# Side chain by side chain: a minibinder for segregation and condensation protein B

The starting design is a 72-residue minibinder that lays two helices and their connecting loop against segregation and condensation protein B.

Target sequence: MDNEKIKSIIEGILFAWADPVNITDLSKVLEVSPNKIRELILAMQDDYEQEERGLRILQVNESFQLSTKPENYDYISEFVSTKNKKNLSNASLETLSIIAYKQPVTKIEVEEIRGVKCDSSIRALIELGLIEITGQLNKIGRPNIYETTEEFLKKFGLKSIDDLPAIEDENQLKINFLEEQ

Starting design: EDEDEDEEDYENMTPDQKKKKLLVLQAMFYLLSKAEKYLKENGVASRDEDILGFDAKKRIKRFYSIYKKIKQ

Predicted complex (target, then binder):
């Protein structure tokens, strides 16, 4: 199989899978050495850097992913935002934020902070893969313990949960992202 | 957009409720900002587009308005 055919197959796999694809998995499917796969993907990455292409190949550790070029983000965001009806709801985002900062945490502890029931929010977050049950307390009812997942870290661009900044009790909001032009 | 229902209840909150809400709003600001920054810097993969990033600016503006009302 020549190099151009291998690149064509890799491009199709990256498009269809969307999540980062490990070099060893590509090597197995294509029966081509990992070093050859890496060489071909890096060449493809250079080809995508042309101004006329709207896609790029993003490297995540030893894996690769098709994504859009950063310079086109504002156009893409505007288009999707006018078409997209539903992302994570504000209620689910609130619940997620509490879990991220208070984990390990129970549903009751989340509800105490929110002041409302959060069953549907927790269910939605589990379904999206952003939180998971990691254990149960040795208390009456054996309440589940919730924590964020590796998928949460990926979606929010965090290397570790420890990269979340401390929330200070000083009433000072550190906002570097005010809505300006 | 049904998530905008609770803006007028802030004046009836206890000091403890206000404190908790402000802390949660800070966490929400950070997470929305991180999601948008990640997409802006790294591009969009087809399966990632439906989380938070595309309307982050609108949500941040709304939450910041709520934050200012509670803080006053």
């Amino acid at each position: 199989m020549d190099n151009e055919k291998i690149k064509s197959i890799i491009e199709g796999i990256l498009f269809a899978w969307a999540d980062p694809v490990n070099i060893t998995d590509l090597s197995k499917v294509l029966e081509v050495s990992p070093n050859k796969i890496r060489e071909l993907i890096l060449a493809m990455q250079d080809d995508y850097e042309q101004e006329e292409r709207g896609l790029r190949i993003l490297q995540v550790n030893e894996s690769f992913q098709l994504s859009t070029k950063p310079e086109n983000y504002d156009y893409i965001s505007e288009f999707v935002s006018t078409k997209n009806k539903k992302n994570l709801s504000n209620a689910s985002l609130e619940t997620l934020s509490i879990i991220a900062y208070k984990q390990p945490v129970t549903k009751i502890e989340v509800e105490e902070i929110r002041g409302v029931k959060c069953d549907s929010s927790i269910r939605a977050l589990i379904e999206l893969g952003l939180i998971e049950i990691t254990g149960q307390l040795n208390k009456i009812g054996r309440p589940n313990i919730y924590e964020t997942t590796e998928e949460f870290l990926k979606k929010f661009g965090l290397k570790s949960i420890d990269d979340l900044p401390a929330i200070e009790d000083e009433n000072q909001l550190k906002i570097n992202f005010l809505e300006e032009q | 957009e049904d998530e905008d229902e609770d803006e007028e209840d802030y004046e009836n909150m206890t000091p403890d409720q206000k404190k908790k809400k402000l802390l949660v709003l800070q966490a929400m600001f950070y997470l929305l900002s991180k999601a948008e920054k990640y997409l802006k810097e790294n591009g969009v993969a087809s399966r990632d587009e439906d989380i938070l990033g595309f309307d982050a600016k609108k949500r941040i503006k709304r939450f910041y308005s709520i934050y200012k009302k509670i803080k006053q």

The binder's first helix rests on hydrophobic target residues, including L93, I98, F156 and I167. Its loop hydrogen-bonds to the target's T68, and its second helix meets the target's Y73, V80 and N90.

All structures and effects described here come from computational predictions assessed at the interface, not from measurements. Each trial mutates the template, the best binder so far, and is compared with it. Mutations come in pairs, so their individual roles are inferred.

## 1. F54→A + R59→K

Binder F54 lies against the target's Y73, I76, S77 and V80, while R59 hydrogen-bonds to target L88 and N90. Computed binding stays about level, and the template stands.

A54 touches target V80 and S81, and K59 keeps only the bond to L88. Either both changes matter little or they offset each other.

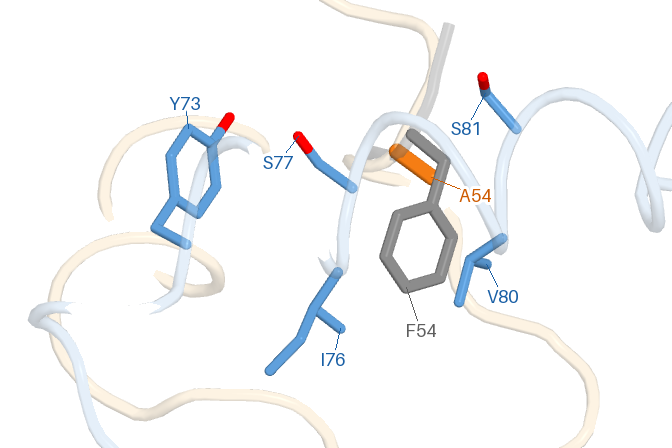
F54→A near target Y73, S77 and V80, with the old side chain gray, the new one orange and target residues blue. Only one of the repeated predictions is pictured each time, with dashes for its possible hydrogen bonds; the text follows the consensus of the predictions, so the two can differ.

## 2. F29→M + F54→A

The same ring is removed beside target Y73 and V80, this time with a change to F29, which touches target I175. The pair ranks better and becomes the template.

M29 still meets I175, and A54 only grazes the target. Binder I51 and L52 gain contacts with target V80 and K155, respectively, so shedding bulk may let the second helix settle differently.

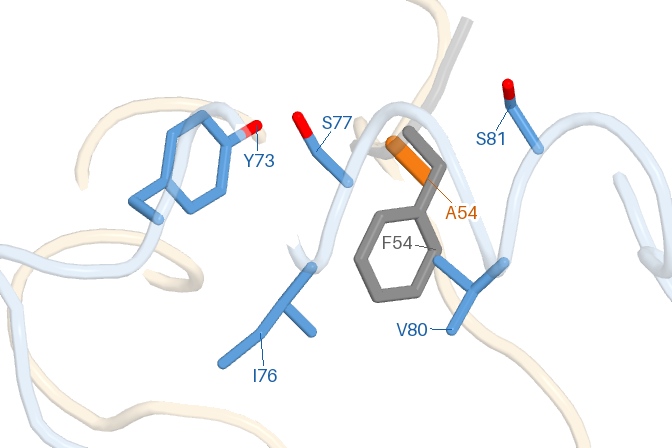
F54→A beside target Y73, I76, S77, V80 and S81.

## 3. I51→Q + R59→Y

Binder I51 leans on target V80, and R59 bonds to the target's L88 backbone and N90. Predicted affinity is far lower.

Q51 still reaches V80, while Y59 keeps the L88 bond but trades N90 for contact with target L93. A polar amide beside valine, or a rigid ring replacing flexible arginine, could be responsible. The N90 bond alone is a doubtful explanation, since trial 1 also loses it.

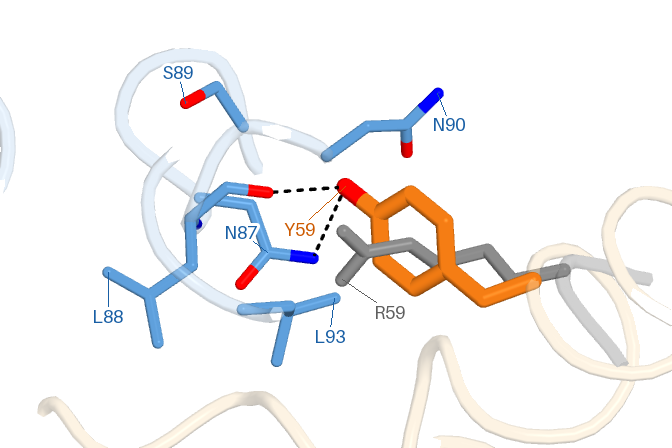
R59→Y among target L88, N90 and L93.

## 4. L32→F + Y67→W

Binder L32 sits on target L93, and Y67 brushes target E170. The predicted effect is negative.

F32 stays on L93 and W67 lies against target E170 and K174, but binder M29 leaves target I175. The larger rings may disturb neighboring packing even as they add contact.

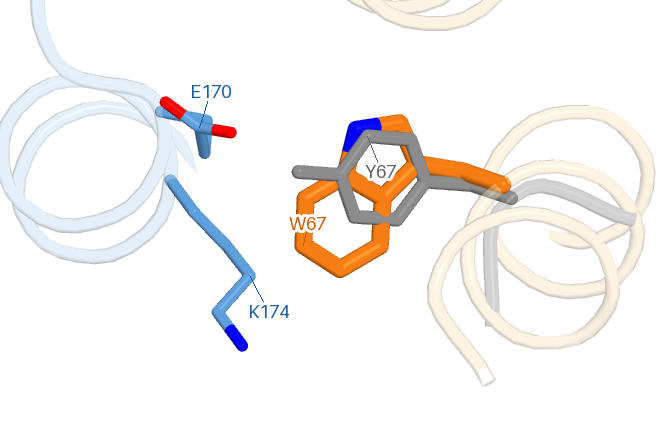
Y67→W beside target E170 and K174.

## 5. N42→R + L52→D

Binder N42 touches target L58 and has a backbone hydrogen bond with S67; L52 contacts target L88, K155 and F156. The ranking hardly moves, so neither mutation is kept.

R42 makes backbone bonds with target R56 and S67. D52 hydrogen-bonds to L88 and forms a salt bridge with K155, which may repay the lost hydrophobic contact.

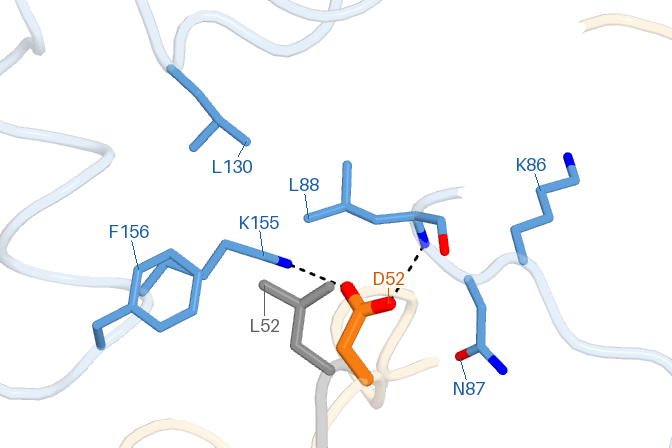
L52→D near target N87, L88, K155 and F156.

## 6. M29→I + A54→L

Binder M29 rests on target I175, while A54 skims the target helix from Y73 to S81. Computed binding goes down.

I29 retains I175, and L54 recovers the original phenylalanine's contacts, but the binder's loop loses bonds to target S67 and F15. Bulk at 54 may shift the loop, or branched isoleucine may fit poorly at 29.

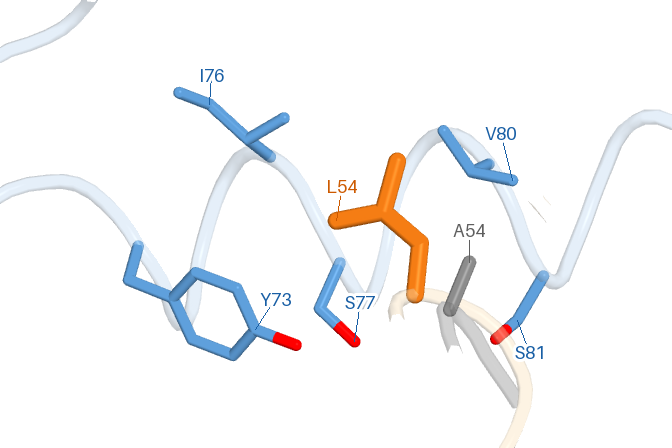
A54→L facing target Y73, I76, S77 and V80.

## 7. Q26→M + V44→T

Binder Q26 lies on target I167 and L173, and loop residue V44 makes backbone bonds with target S67 and T68. These mutations are predicted to boost binding, and both enter the template.

M26 keeps its partners and adds target D169 and E170, while T44 preserves the loop's bonds. Methionine plausibly suits the hydrophobic I167 and L173 better than an amide does, though threonine may also contribute.

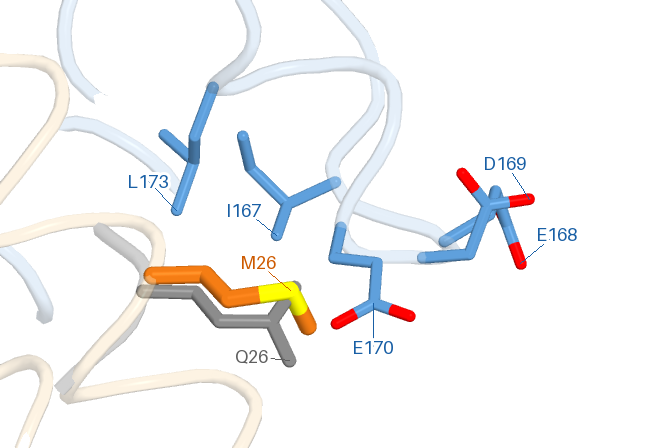
Q26→M with target I167, D169, E170 and L173.

## 8. D48→H + E49→L

Early in the second helix, D48 has a backbone bond with target K85, and E49 grazes target K85 and K86. The variant ranks worse.

H48 finds no stable partner, and L49 only brushes target K155. Removing two negative charges probably makes a poorer match for this lysine-rich surface.

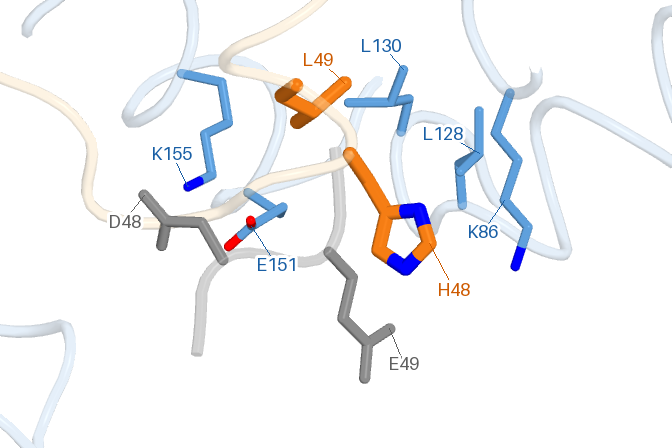
D48→H + E49→L near target K86 and K155, with the old binder overlaid on the new pose.

## 9. K40→M + E41→D

Binder K40 rests against target Y73, and E41 makes a backbone bond with target R56. Predicted affinity is essentially unchanged, as is the template.

M40 and D41 preserve both interactions, suggesting that these require neither lysine's charge nor glutamate's length.

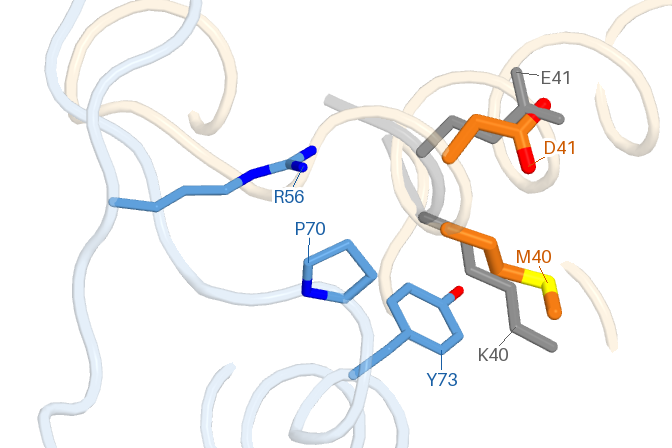
K40→M + E41→D with target R56, P70 and Y73.

## 10. K21→R + V24→A

Binder K21 forms a salt bridge with target E94, and V24 nestles against target E94 and I98. Computed binding goes down sharply.

R21 maintains the bridge, but A24 reaches only I98. Thinner packing after the loss of valine's methyl groups is a likely cause, although the bulkier arginine cannot be excluded.

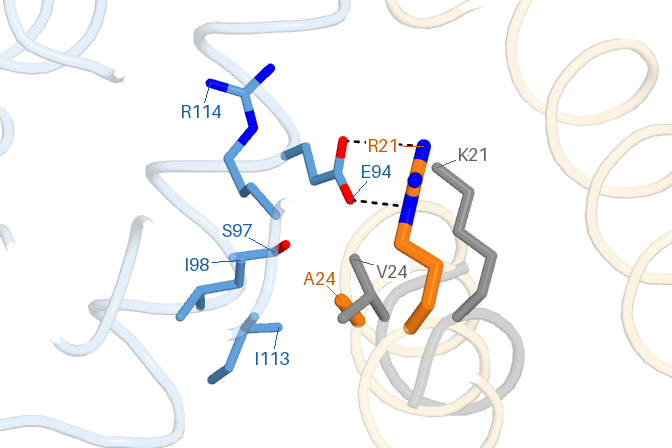
K21→R + V24→A near target E94, S97 and I98.

## 11. A54→P + Y67→L

Binder A54 lightly touches the target around S77 and V80, and Y67 lies on target E170. This pair is predicted to diminish binding.

P54 presses on target S77, E78 and S81, while L67 has no lasting contact. Proline may strain the second helix, and leucine may lack tyrosine's reach.

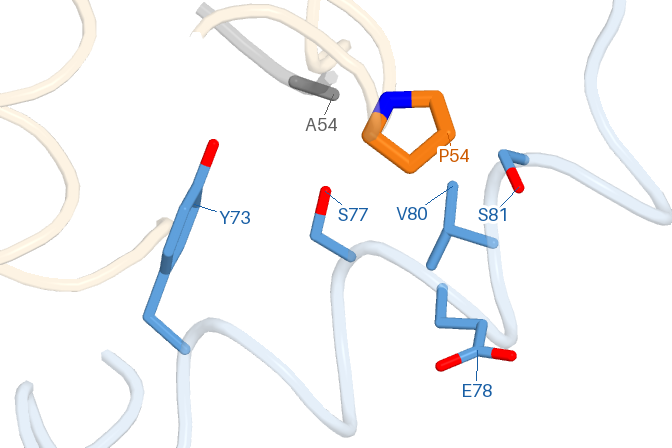
A54→P beside target S77, E78 and S81.

## 12. D2→E + M29→Q

Binder D2 grazes target N90, and M29 has no consistent partner in this template. Predicted affinity is lower.

E2 skims target S89 and Q29 meets target F177, while contacts with target K86, D169 and E170 lapse elsewhere. Glutamine may be too polar here, but the contacts offer no clear explanation.

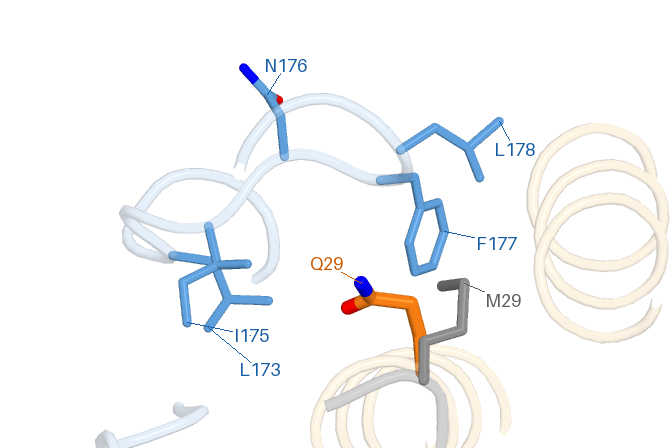
M29→Q near target L173, I175 and F177.

## 13. Y30→M + F63→S

Binder Y30 contacts target P165 and L173, and F63 covers target N90 and L93. The result ranks worse.

M30 keeps both partners, whereas S63 loses its hold on the target. Uncovering hydrophobic L93 seems the likelier cost, though the first helix's contacts also shift.

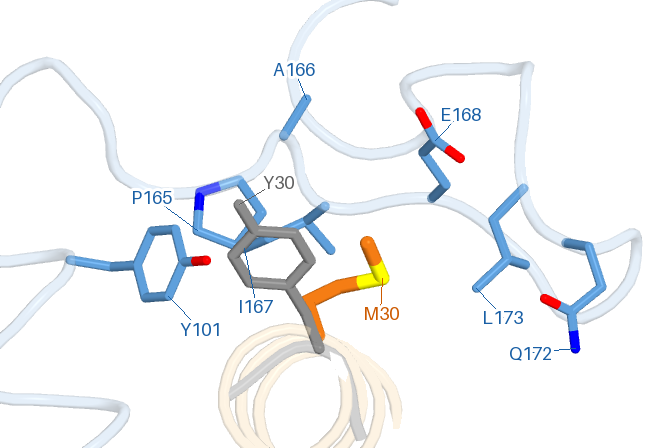
Y30→M among target P165, I167 and L173.

## 14. L23→V + M28→Q

Binder L23 touches target I167, and M28 lies across target L93 and E94. Together the mutations have a negative predicted effect.

Both new residues retain those partners, so the difference may lie in contact quality: valine is shorter, and glutamine puts a polar group against L93.

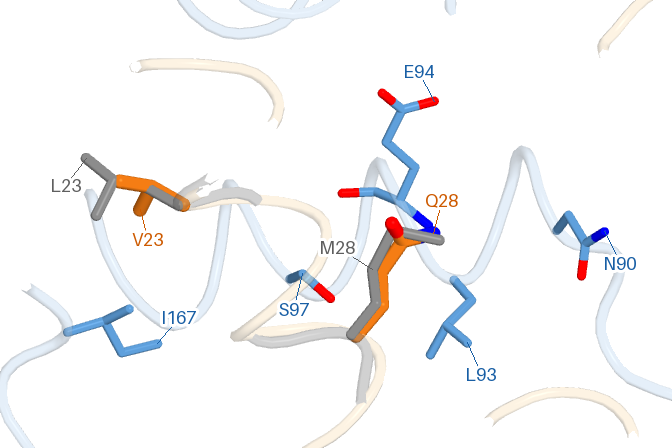
L23→V + M28→Q with target L93, E94 and I167.

## 15. S33→T + Y64→F

Binder S33 lacks a regular partner, and Y64 just reaches target E180. Computed binding holds about steady, leaving the template in place.

T33 remains unengaged, while F64 settles on target F177 and L178. Losses elsewhere, including binder Y67's contact with target E170, may cancel that gain.

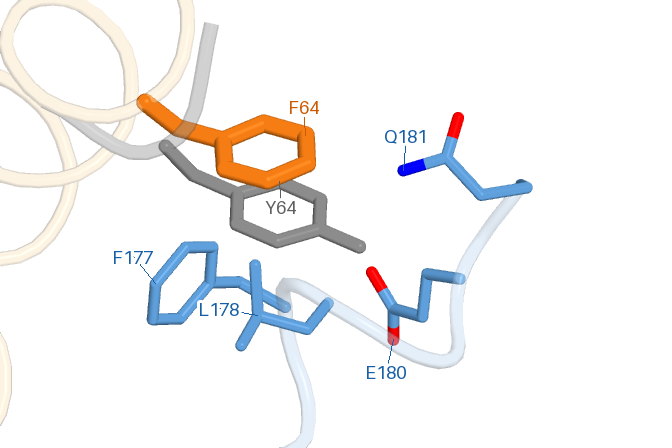
Y64→F beside target F177, L178 and E180.

## 16. L32→I + D50→Q

Binder L32 contacts target L93, while D50 touches target L128 and forms a salt bridge with K155. The pair ranks about the same and is set aside.

I32 stays on L93, and Q50 meets target V80 instead. The salt bridge appears dispensable, or at least replaceable.

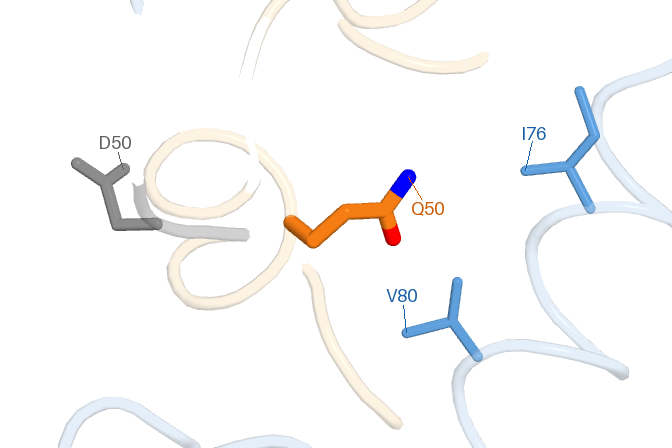
D50→Q near target I76 and V80, with the old binder overlaid on the new pose.

## 17. M26→Q + A27→F

Binder M26 spans target I167, D169, E170 and L173, and A27 sits against target Y101. Computed binding goes down.

Q26 holds only L173, while F27 reaches target S97, Y101 and I167. As in trial 7, the methionine version comes out ahead, though here the large ring may also crowd a snug site.

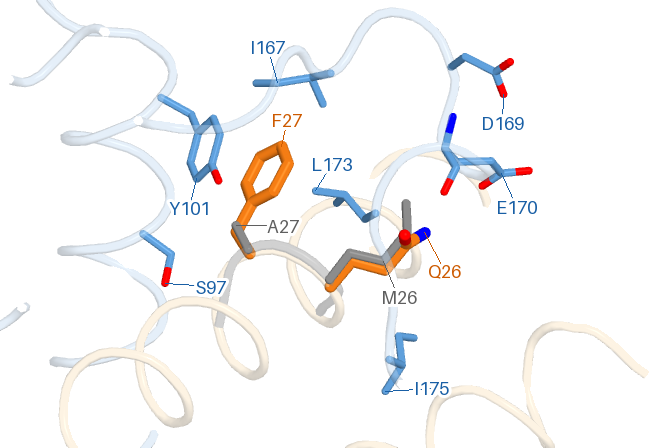
M26→Q + A27→F among target S97, Y101, I167 and L173.

## 18. Y30→L + D50→A

Binder Y30 rests on target P165 and L173, and D50 pairs with target K155 and touches L128. Predicted affinity is higher, and both mutations join the template.

L30 adds target I167 to the tyrosine's partners, while A50 gives up the salt bridge and merely grazes target V80. Leucine may fit the hydrophobic patch more neatly, but alanine's share cannot be separated.

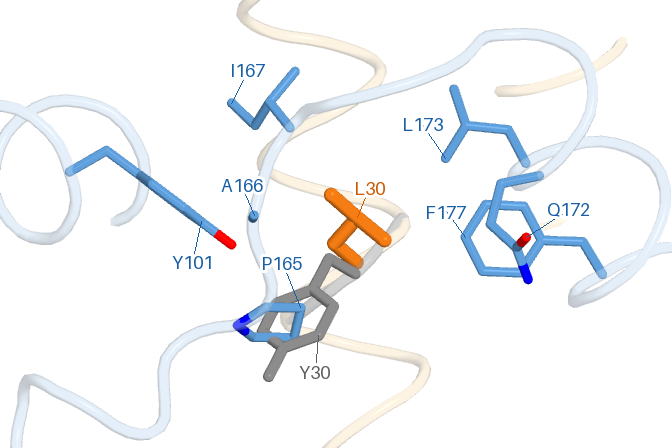
Y30→L against target P165, I167 and L173.

## What this target wants

The best design overall carries Q26→M + F29→M + Y30→L + V44→T + D50→A + F54→A and ranks far better than the start.

Final design: EDEDEDEEDYENMTPDQKKKKLLVLMAMMLLLSKAEKYLKENGTASRDEAILGADAKKRIKRFYSIYKKIKQ

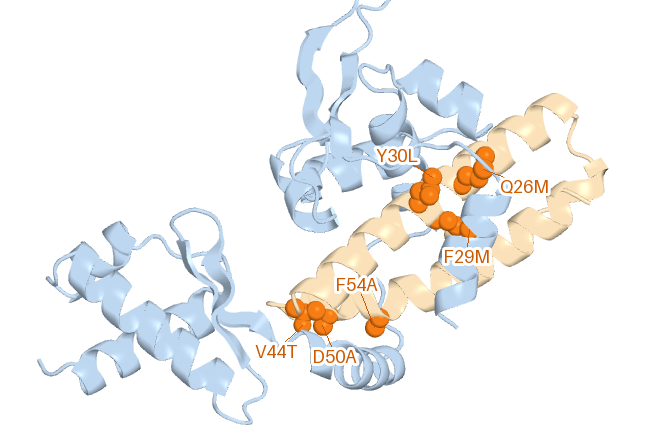
The final complex, with the target pale blue, the binder pale orange and side chains that differ from the start as orange spheres.

The predictions favor a hydrophobic face on the binder's first helix. M26 and L30 cover target I167 and L173, V24 meets target I98, M28 and L32 share target L93, and L31 lies on target F152 and F156. Flexible methionine appears to suit position 29, and small alanine position 27.

Polar contacts frame this face: binder K21 pairs with target E94, T44 bonds to target S67 and T68, and R59 bonds to the target stretch from L88 to N90. On the second helix, the predictions favor alanine at 50 and 54, acidic residues at 48 and 49, phenylalanine at 63 against target L93, and tyrosine at 67 beside target E170.

With the caution that every mutation has a partner, the predictions argue against shrinking binder positions 24 or 63, placing glutamine at 26, 28, 29 or 51, adding rings at 27, 32 or 59, and putting leucine or proline at 54. They seem to reward a side chain that matches its site in size and polarity more than one that simply touches more of the target.